The target is a STAS/SEC14 domain-containing protein from Arthrobacter.

Target sequence: MDGQPQVTDVEAFTAGMRGSILWVKWSSSATVSEDMAVALIERADQICPNLCPPMLVELNGMVSLARGALHYFATGLNIAALALVGPSAVDRTLSQYFRQVHEPPFPTRHFEDHDEARAWLTNHPHSA

Starting antibody Fv (heavy-chain residues marked H:, light-chain residues L:, target residues unprefixed, each chain numbered sequentially): VH: EVQLVESGAEVKKPGASVKVSCKASGYTFTDYNMHWVRQAPGQRLEWMGWIQPDEGGTKYSQKFQDRVTITRDTSASTAYMELSSLRSEDTAIYYCARYPYSALLPQPRRGTYALAYWGQGTLVTVSS VL: QSALTQPASVSGSPGQSITISCTGTSSDIGRYIFVSWFQQHPGKAPKLMLYDVSKRPSGVSSRFSGSKSGNTASLTISGLQAEDEADYYCSSYAINTPFVFGGGTKLTVL

The predicted pose of the binder on its target:
């Protein structure tokens, strides 16, 4: 039993498989540092050690994102595609900045709607 | 199978423009940036720029940014590279290319920034 | 801005091993693993032989191997064969920079 998580006050993200999709949700107050990026990448590798799953991330209005964190996501995530879900103009701008500046090697799209994101990830040839 | 098929060879006079097409098949065209690389006779490969086919965003090499325009037609799964104000030193083979390499087994792994898929090349000859 | 440095030519006899070097900087090859090697026969498009320094795409012979030390990447071809005669290019990708290619190395087999 004992693998108590070191969730001190609030866990910054949750991650788990929902069907074939690696589903990640950031805390609404999260500051995404380089350390948090490494933690998510390691968690993804633990969940899917021999897979390259499509990934859905709920941005959930997170407040800040270190420039180095995006670098780690682009170079370290072993995923087939990335759907970023968030309702705001800031979320859309973050998505475009990520694609333009960090050029992740996997398809990346922004969605406002979870169902649209899920459909894109599951119906898309790149996720096979 | 991923295929990139380019338009045929062109002969141009100095000062003219050329537009090379690259038709993609075997994958979802809007998922991956399309890159353009040229090779003058006996010279190294030289990166010119890329386009994000879904939104039309581009990035150009400093060397070419004043003369190159990269566009696409998503309904035709085709990218285009237009080079204006041609000079004799623009005589080269022009390639479209795409990363990443997608390994299929054990699961699709994120290929990294390797230009794995190339068009057959378009010879553009600029002569007086 | 800068190009990767390769020897202009190398040669070897059938059955031998040869190594082609590719030297960059601490900002590209020294920092990232995104080094690729391409084989190009006359009149053909480049063919990816190695990616991420040492990984082989499906269908590429295990005679092709790669390594990196500091700012220099290396391609080694063992058991040299006549069809290996070609030009070989390295490339490097650093995040938020354009692809940079080496000047190419002509491999002559006896």
């Amino acid at each position: 039993m004992d693998g108590q998580p070191q969730v001190t006050d609030v866990e910054a993200f949750t991650a788990g498989m929902r069907g074939s999709i690696l589903w990640v949700k950031w805390s609404s107050s999260a500051t995404v540092s380089e350390d948090m990026a490494v933690a998510l990448i390691e968690r993804a590798d633990q969940i899917c050690p021999n897979l390259c799953p499509p990934m859905l991330v709920e941005l959930n209005g997170m407040v800040s994102l270190a420039r180095g964190a995006l670098h780690y996501f682009a170079t370290g995530l072993n995923i087939a595609a990335l759907a970023l879900v968030g309702p705001s103009a800031v979320d859309r701008t973050l998505s475009q900045y990520f694609r333009q500046v960090h050029e992740p090697p996997f398809p990346t799209r922004h969605f406002e709607d979870h169902d649209e994101a899920r459909a894109w990830l599951t119906n898309h040839p790149h996720s096979a | 199978e991923v295929q990139l098929v380019e338009s045929g060879a062109e002969v141009k006079k100095p000062g003219a423009s050329v537009k090379v097409s690259c038709k993609a098949s075997g994958y979802t065209f809007t998922d991956y940036n399309m890159h353009w690389v040229r090779q003058a006779p006996g010279q190294r490969l030289e990166w010119m720029g890329w386009i994000q086919p879904d939104e039309g965003g581009t990035k150009y090499s400093q060397k070419f940014q004043d003369r190159v325009t990269i566009t696409r037609d998503t309904s035709a799964s085709t990218a285009y590279m237009e080079l204006s104000s041609l000079r004799s030193e623009d005589t080269a083979i022009y390639y479209c290319a795409r990363y990443p390499y997608s390994a299929l087994l054990p699961q699709p792994r994120r290929g990294t920034y390797a230009l794995a898929y190339w068009g057959q090349g378009t010879l553009v000859t600029v002569s007086s | 801005q800068s190009a990767l440095t390769q020897p202009a030519s190398v040669s070897g006899s059938p059955g031998q091993s040869i190594t082609i070097s590719c030297t960059g900087t601490s900002s590209d090859i020294g920092r990232y693993i995104f080094v690729s090697w391409f084989q190009q026969h006359p009149g053909k498009a480049p063919k990816l032989m190695l990616y991420d320094v040492s990984k082989r795409p499906s269908g590429v012979s295990s005679r092709f191997s790669g390594s990196k030390s500091g700012n220099t990447a290396s391609l080694t071809i063992s058991g040299l064969q006549a069809e290996d005669e070609a030009d070989y290019y390295c490339s490097s990708y650093a995040i938020n920079t354009p692809f940079v290619f080496g000047g190419g190395t002509k491999l002559t087999v006896l």

All structures and binding outcomes here come from computation, and none has been measured.

Once H:W50Y/H:Q52V/L:N96H is made, the binder is predicted to grip the target far more loosely than the starting design does. In the starting design, H:W50 in CDR-H2 lies against target Q100 and E103 and hydrogen-bonds to E103. H:Q52 only grazes Q96, R99 and Q100, and L:N96 in CDR-L3 grazes V101. The mutant cannot be placed reliably on the target, so its contacts are unknown. Tyrosine offers a smaller ring than tryptophan and holds its donor elsewhere, which may suit E103 poorly, but any of the three changes could be responsible. None is kept.

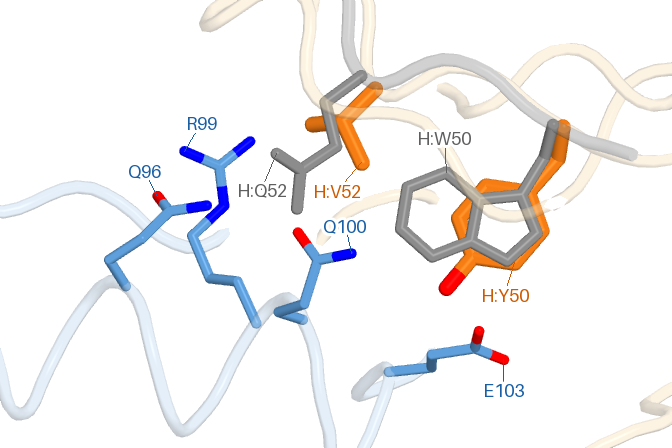
H:W50Y and H:Q52V laid onto the starting pose near target Q96, R99, Q100 and E103, with old side chains in gray, new ones in orange and target residues in blue. The close-ups each come from a single predicted structure, whose polar contacts are dashed; a bond that most other predictions lack is treated as absent in the text.

Adding H:P100L/H:T112S/H:Y113L to the starting design should make binding much weaker. All three positions are in CDR-H3, around target P105. H:P100 rests on that proline, H:T112 just brushes it, and H:Y113 packs against it while hydrogen-bonding to the backbone of H102 and E103. No dependable pose emerges for the mutant. Leucine has neither the flat ring nor the hydroxyl of tyrosine, and replacing H:P100 may also loosen the loop. These effects cannot be separated here, and the starting design stays.

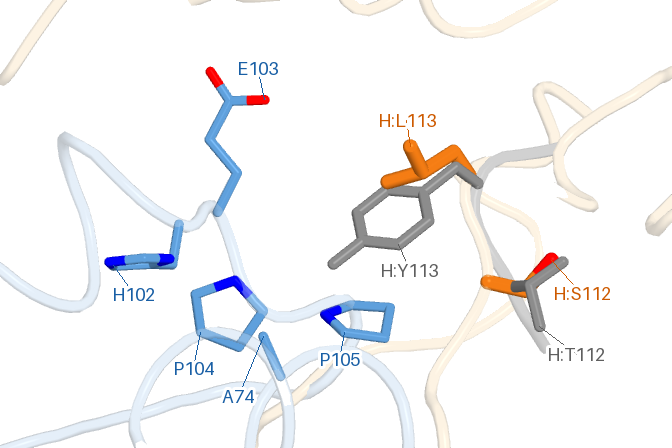
H:Y113L and H:T112S laid onto the starting pose, beside target H102, E103, P104 and P105.

When introduced into the starting design, L:Y93K improves predicted binding. L:Y93 in CDR-L3 donates a hydrogen bond to target E103, and the lysine replaces this with a salt bridge. A flexible, positively charged side chain is a natural partner for a glutamate, which plausibly explains the gain, even though L:I95 loses its packing on T75. This mutant becomes the best design so far.

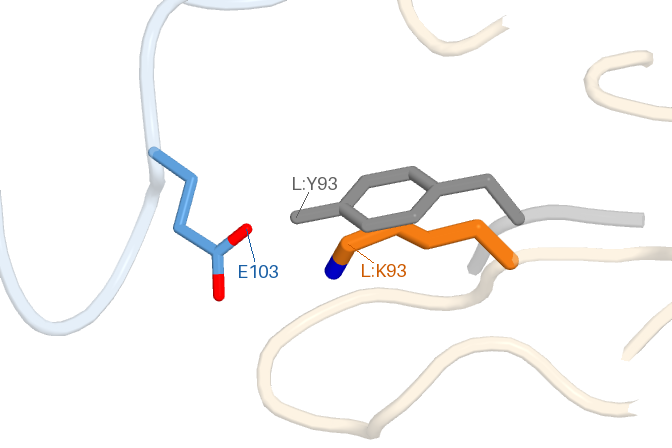
L:Y93K beside target E103.

For H:T30D/H:Y32F/H:G111P, the predicted outcome is a gain of affinity over the best design so far. H:G111 in CDR-H3 has no steady contact with the target, whereas the proline packs against P105 and F106. In CDR-H1, H:F32 sits on P107 just as the tyrosine does, and H:D30 lightly touches target R109, with which the threonine by now has no steady contact. Elsewhere, L:I95 returns to T75 and L:N96 gains a hydrogen bond to the V101 backbone. Proline adds nonpolar surface and restricts a loop that glycine leaves flexible, so it is an appealing explanation, but no mutant tests it alone. All three changes are carried forward.

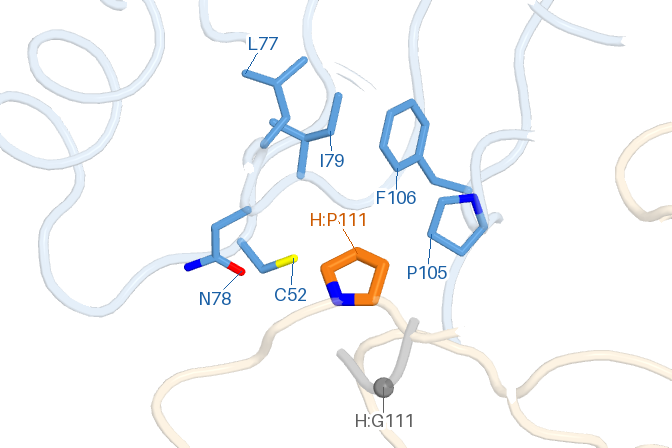
H:G111P near target N78, I79, P105 and F106, with the previous binder laid onto the new pose.

With H:Y99F, the binder is expected to hold the target far more loosely than the best design so far does. H:Y99 in CDR-H3 hydrogen-bonds to target E103 and packs against E103 and P105. Phenylalanine keeps the ring and lacks only the hydroxyl, yet the mutant has no trustworthy pose. This suggests that the hydroxyl matters, probably because a carboxylate enclosed in an interface needs donors to replace the water it gives up. The tyrosine stays.

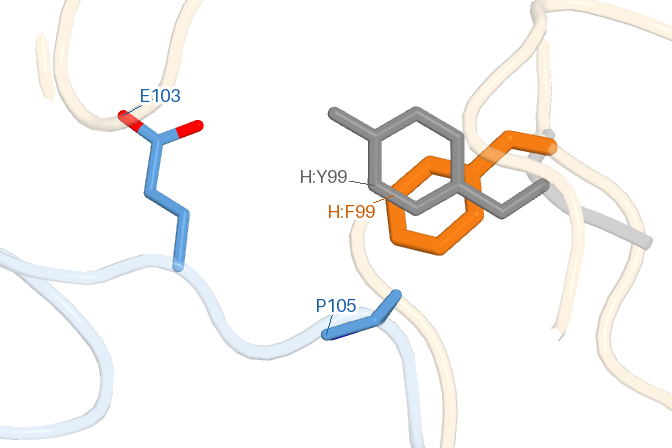
H:Y99F beside target E103 and P105.

Adding H:R110M to the best design so far should weaken binding greatly. H:R110 in CDR-H3 hydrogen-bonds to the backbone of target G76 and lies along N78. Methionine is similarly long and flexible, but it is uncharged and its side chain cannot donate a hydrogen bond. The mutant's position on the target is uncertain, and the likely reason is that this polar stretch needs the arginine's guanidinium group. The change is dropped.

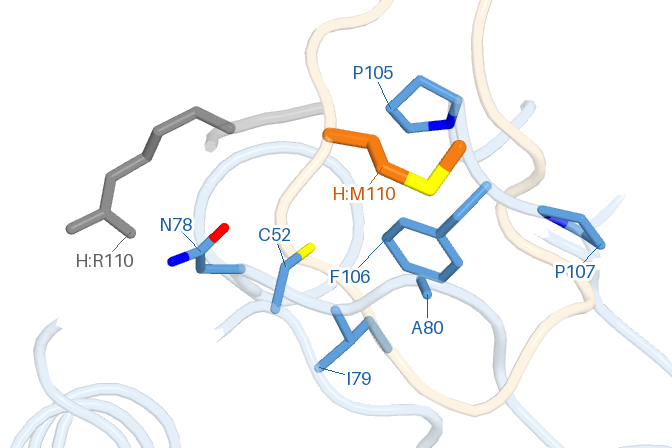
H:R110M laid onto the earlier pose, near target N78, I79, P105 and F106.

When introduced into the best design so far, H:A103L/H:Y113E/L:I95T severely impairs predicted binding. Beforehand, H:A103 in CDR-H3 only skims target S127 and A128, and L:I95 packs against H71, T75 and H102. H:Y113 bonds to the backbone of H102 and E103 and packs on E103 and P105. Again there is no reliable pose to read. Glutamate would remove the ring and donor of H:Y113 and bring negative charge close to E103, while threonine would shrink the nonpolar surface of L:I95. Either could be costly, and the bulkier H:L103 cannot be ruled out. None is kept.

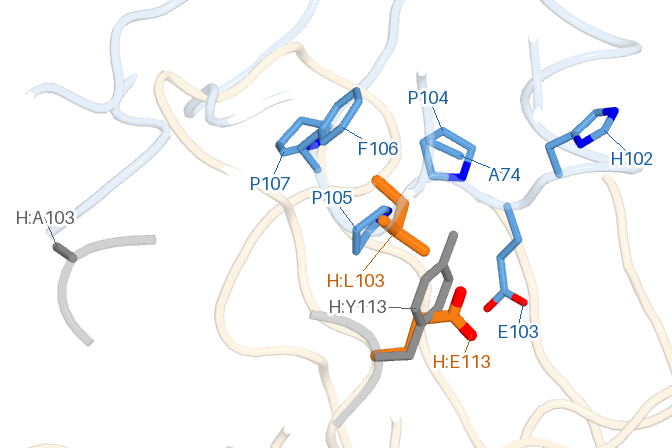
H:Y113E and H:A103L laid onto the earlier pose, with target H102, E103, P105 and F106 among the residues drawn.

For L:R31G, the prediction is higher affinity than the best design so far. Neither arginine nor glycine at this CDR-L1 position touches the target steadily. Elsewhere, H:N33 gains a hydrogen bond to E103, while H:W50 loses its own. The L:K93 salt bridge and the bond from L:N96 to V101 also disappear. These contacts do not explain the gain, which may be an indirect effect of loop shape or charge. They do suggest that the L:K93 salt bridge is dispensable. The change is carried forward.

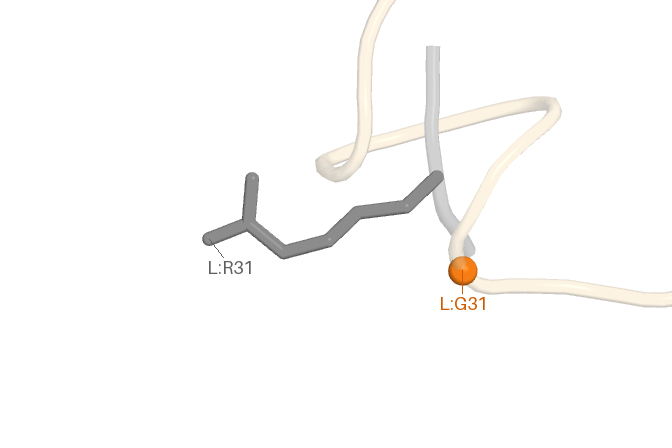
L:R31G, with no target residue close enough to be drawn.

Once H:Y99F/H:L104T/H:R109Q is made, the modelled grip on the target is looser than that of the best design so far. This time a pose is available with H:F99, which still packs on target E103 and P105 but makes no hydrogen bond, while H:W50 regains its bond to E103. Further along CDR-H3, H:T104 grazes S127, where the leucine has no steady contact. H:Q109 brushes C52 and N78, where the arginine brushes C52 and A128. The missing hydroxyl is a plausible cause, although the other changes may contribute. The set is dropped.

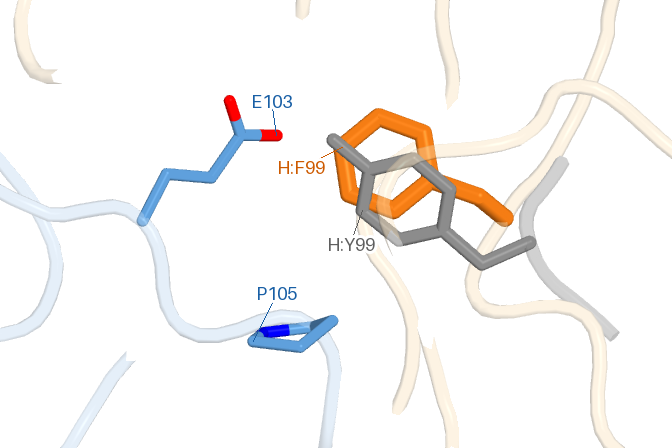
H:Y99F and target E103 and P105.

Adding H:Y99F alone to the best design so far, which now includes L:R31G, should make binding much weaker. The tyrosine again supplies a hydrogen bond to target E103 and packing on E103 and P105, and the mutant again cannot be positioned with confidence. Why the preceding triple mutant fares less badly is unclear. Every mutant with this phenylalanine falls behind, which supports a role for the hydroxyl, and the tyrosine remains.

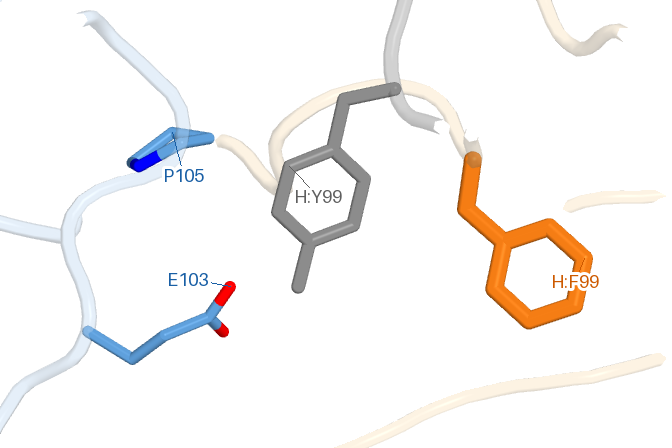
H:Y99F laid onto the earlier pose, next to target E103 and P105.

When introduced on its own into the best design so far, H:R109Q impairs predicted binding. The arginine only skims target C52 and A128, and the glutamine skims C52. Larger differences appear around E103, which loses hydrogen bonds from H:N33 and H:H35 and packing from H:Y99, although the L:K93 salt bridge returns. The arginine may help through its charge or by shaping CDR-H3, since its direct contacts seem too slight to explain the loss. It stays.

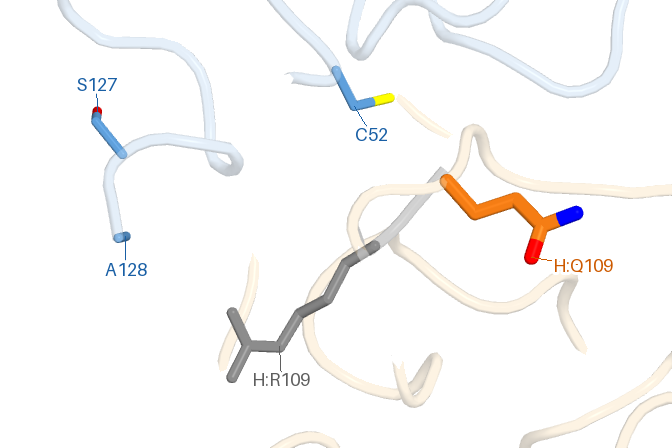
H:R109Q near target C52, S127 and A128.

For H:Y113P, the computed outcome is a loss of affinity against the best design so far. The tyrosine packs on target T75 and P105 and hydrogen-bonds to the backbone of H102 and E103, whereas proline retains only the P105 contact. The binder shifts on the target. H:Y99 bonds to the E103 backbone instead of its side chain, and L:F34 leaves T75. A renewed bond from H:W50 to E103 and packing of H:P100 on P105 do not make up the difference. The tyrosine's reach and hydroxyl probably help seat the binder, consistent with the earlier mutants carrying leucine or glutamate here. The change is not kept.

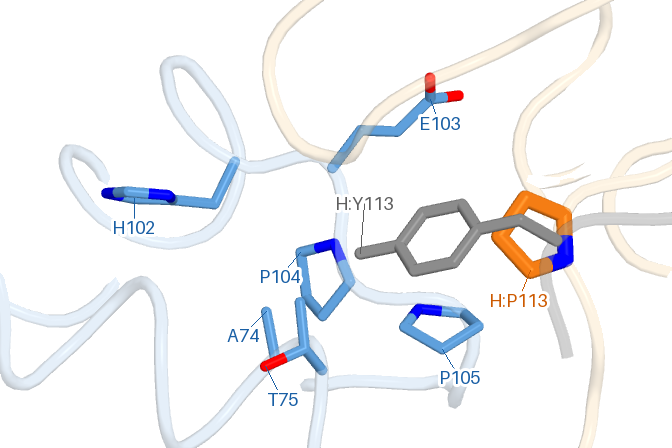
H:Y113P beside target T75, H102, E103 and P105.

Once H:A116G is made, the binder is predicted to hold on less tightly than the best design so far. This position near the base of CDR-H3 has no steady target contact with either residue. Even so, H:N33 and H:H35 lose their hydrogen bonds to E103 and H:D31 stops packing on W120, while H:K59 gains a salt bridge to E103. Glycine may make the base of the loop too flexible to hold the surrounding residues in place. The alanine stays.

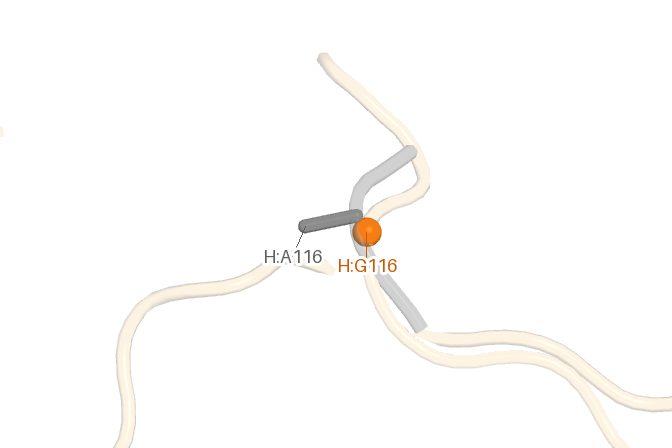
H:A116G, with no target residue near enough to be drawn.

Adding H:Y99K to the best design so far should make binding far weaker. The lysine packs on target P105 and hydrogen-bonds to its backbone, but it loses the tyrosine's hydrogen bond and packing with E103. H:N33 and H:H35 also let go of E103, which forms salt bridges with H:K59 and L:K93 instead. Together with the phenylalanine mutants, this suggests that the position needs both a ring and a well-placed donor, and that nearby positive charge is no substitute. The change is dropped.

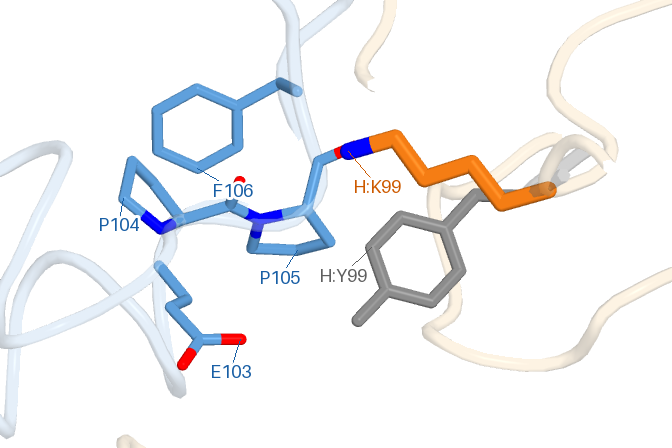
H:Y99K near target E103, P104, P105 and F106.

The best design overall carries H:T30D/H:Y32F/H:G111P/L:R31G/L:Y93K. It is predicted to bind far better than the starting design, and its interface is modelled with confidence.

Final sequence: VH: EVQLVESGAEVKKPGASVKVSCKASGYTFDDFNMHWVRQAPGQRLEWMGWIQPDEGGTKYSQKFQDRVTITRDTSASTAYMELSSLRSEDTAIYYCARYPYSALLPQPRRPTYALAYWGQGTLVTVSS VL: QSALTQPASVSGSPGQSITISCTGTSSDIGGYIFVSWFQQHPGKAPKLMLYDVSKRPSGVSSRFSGSKSGNTASLTISGLQAEDEADYYCSSKAINTPFVFGGGTKLTVL

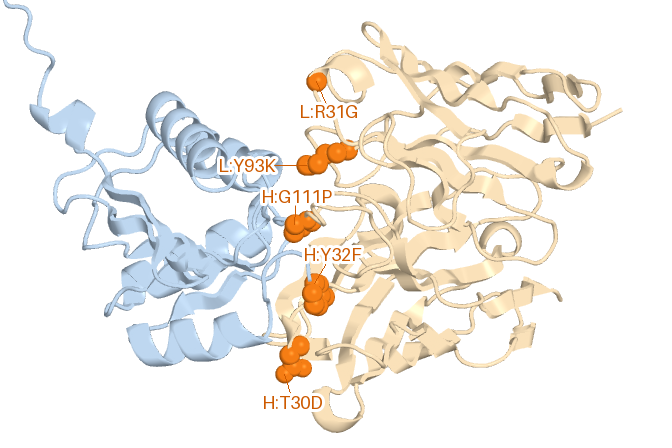
The final complex, with the target in pale blue, the binder in pale orange and the side chains that differ from the start as orange spheres.

The predictions favor a binder built around the target loop from E103 to P107. E103 is best served by hydrogen-bond donors, from H:Y99, H:N33 and H:H35, with H:W50 packed alongside. The best-supported requirements are tyrosine at H:99, tyrosine at H:113 to reach the H102 and E103 backbone, and arginine at H:110 against the polar stretch around N78. Lysine at L:93 is favored over tyrosine, although its salt bridge comes and goes.

The other contacts in the final model are less directly tested. Rings cover the nonpolar surface, with H:P111 on I79, P105 and F106, and H:F32 on P107 and H124. H:D31 hydrogen-bonds to W120 and H124. On the target's helices, the acidic H:D54 and H:E55 pair with R99, while the aromatic L:Y32 and L:F34 rest on H71 and T75.

The predictions argue against removing the hydroxyl at H:99, giving up the ring at H:113, or putting a nonpolar side chain at H:110. They also disfavor trading the hydrogen bonds around E103 for lysine salt bridges. Positions with little or no target contact still need care, since glycine is favored at L:31, whereas H:R109 and H:A116 are better kept than changed to glutamine and glycine.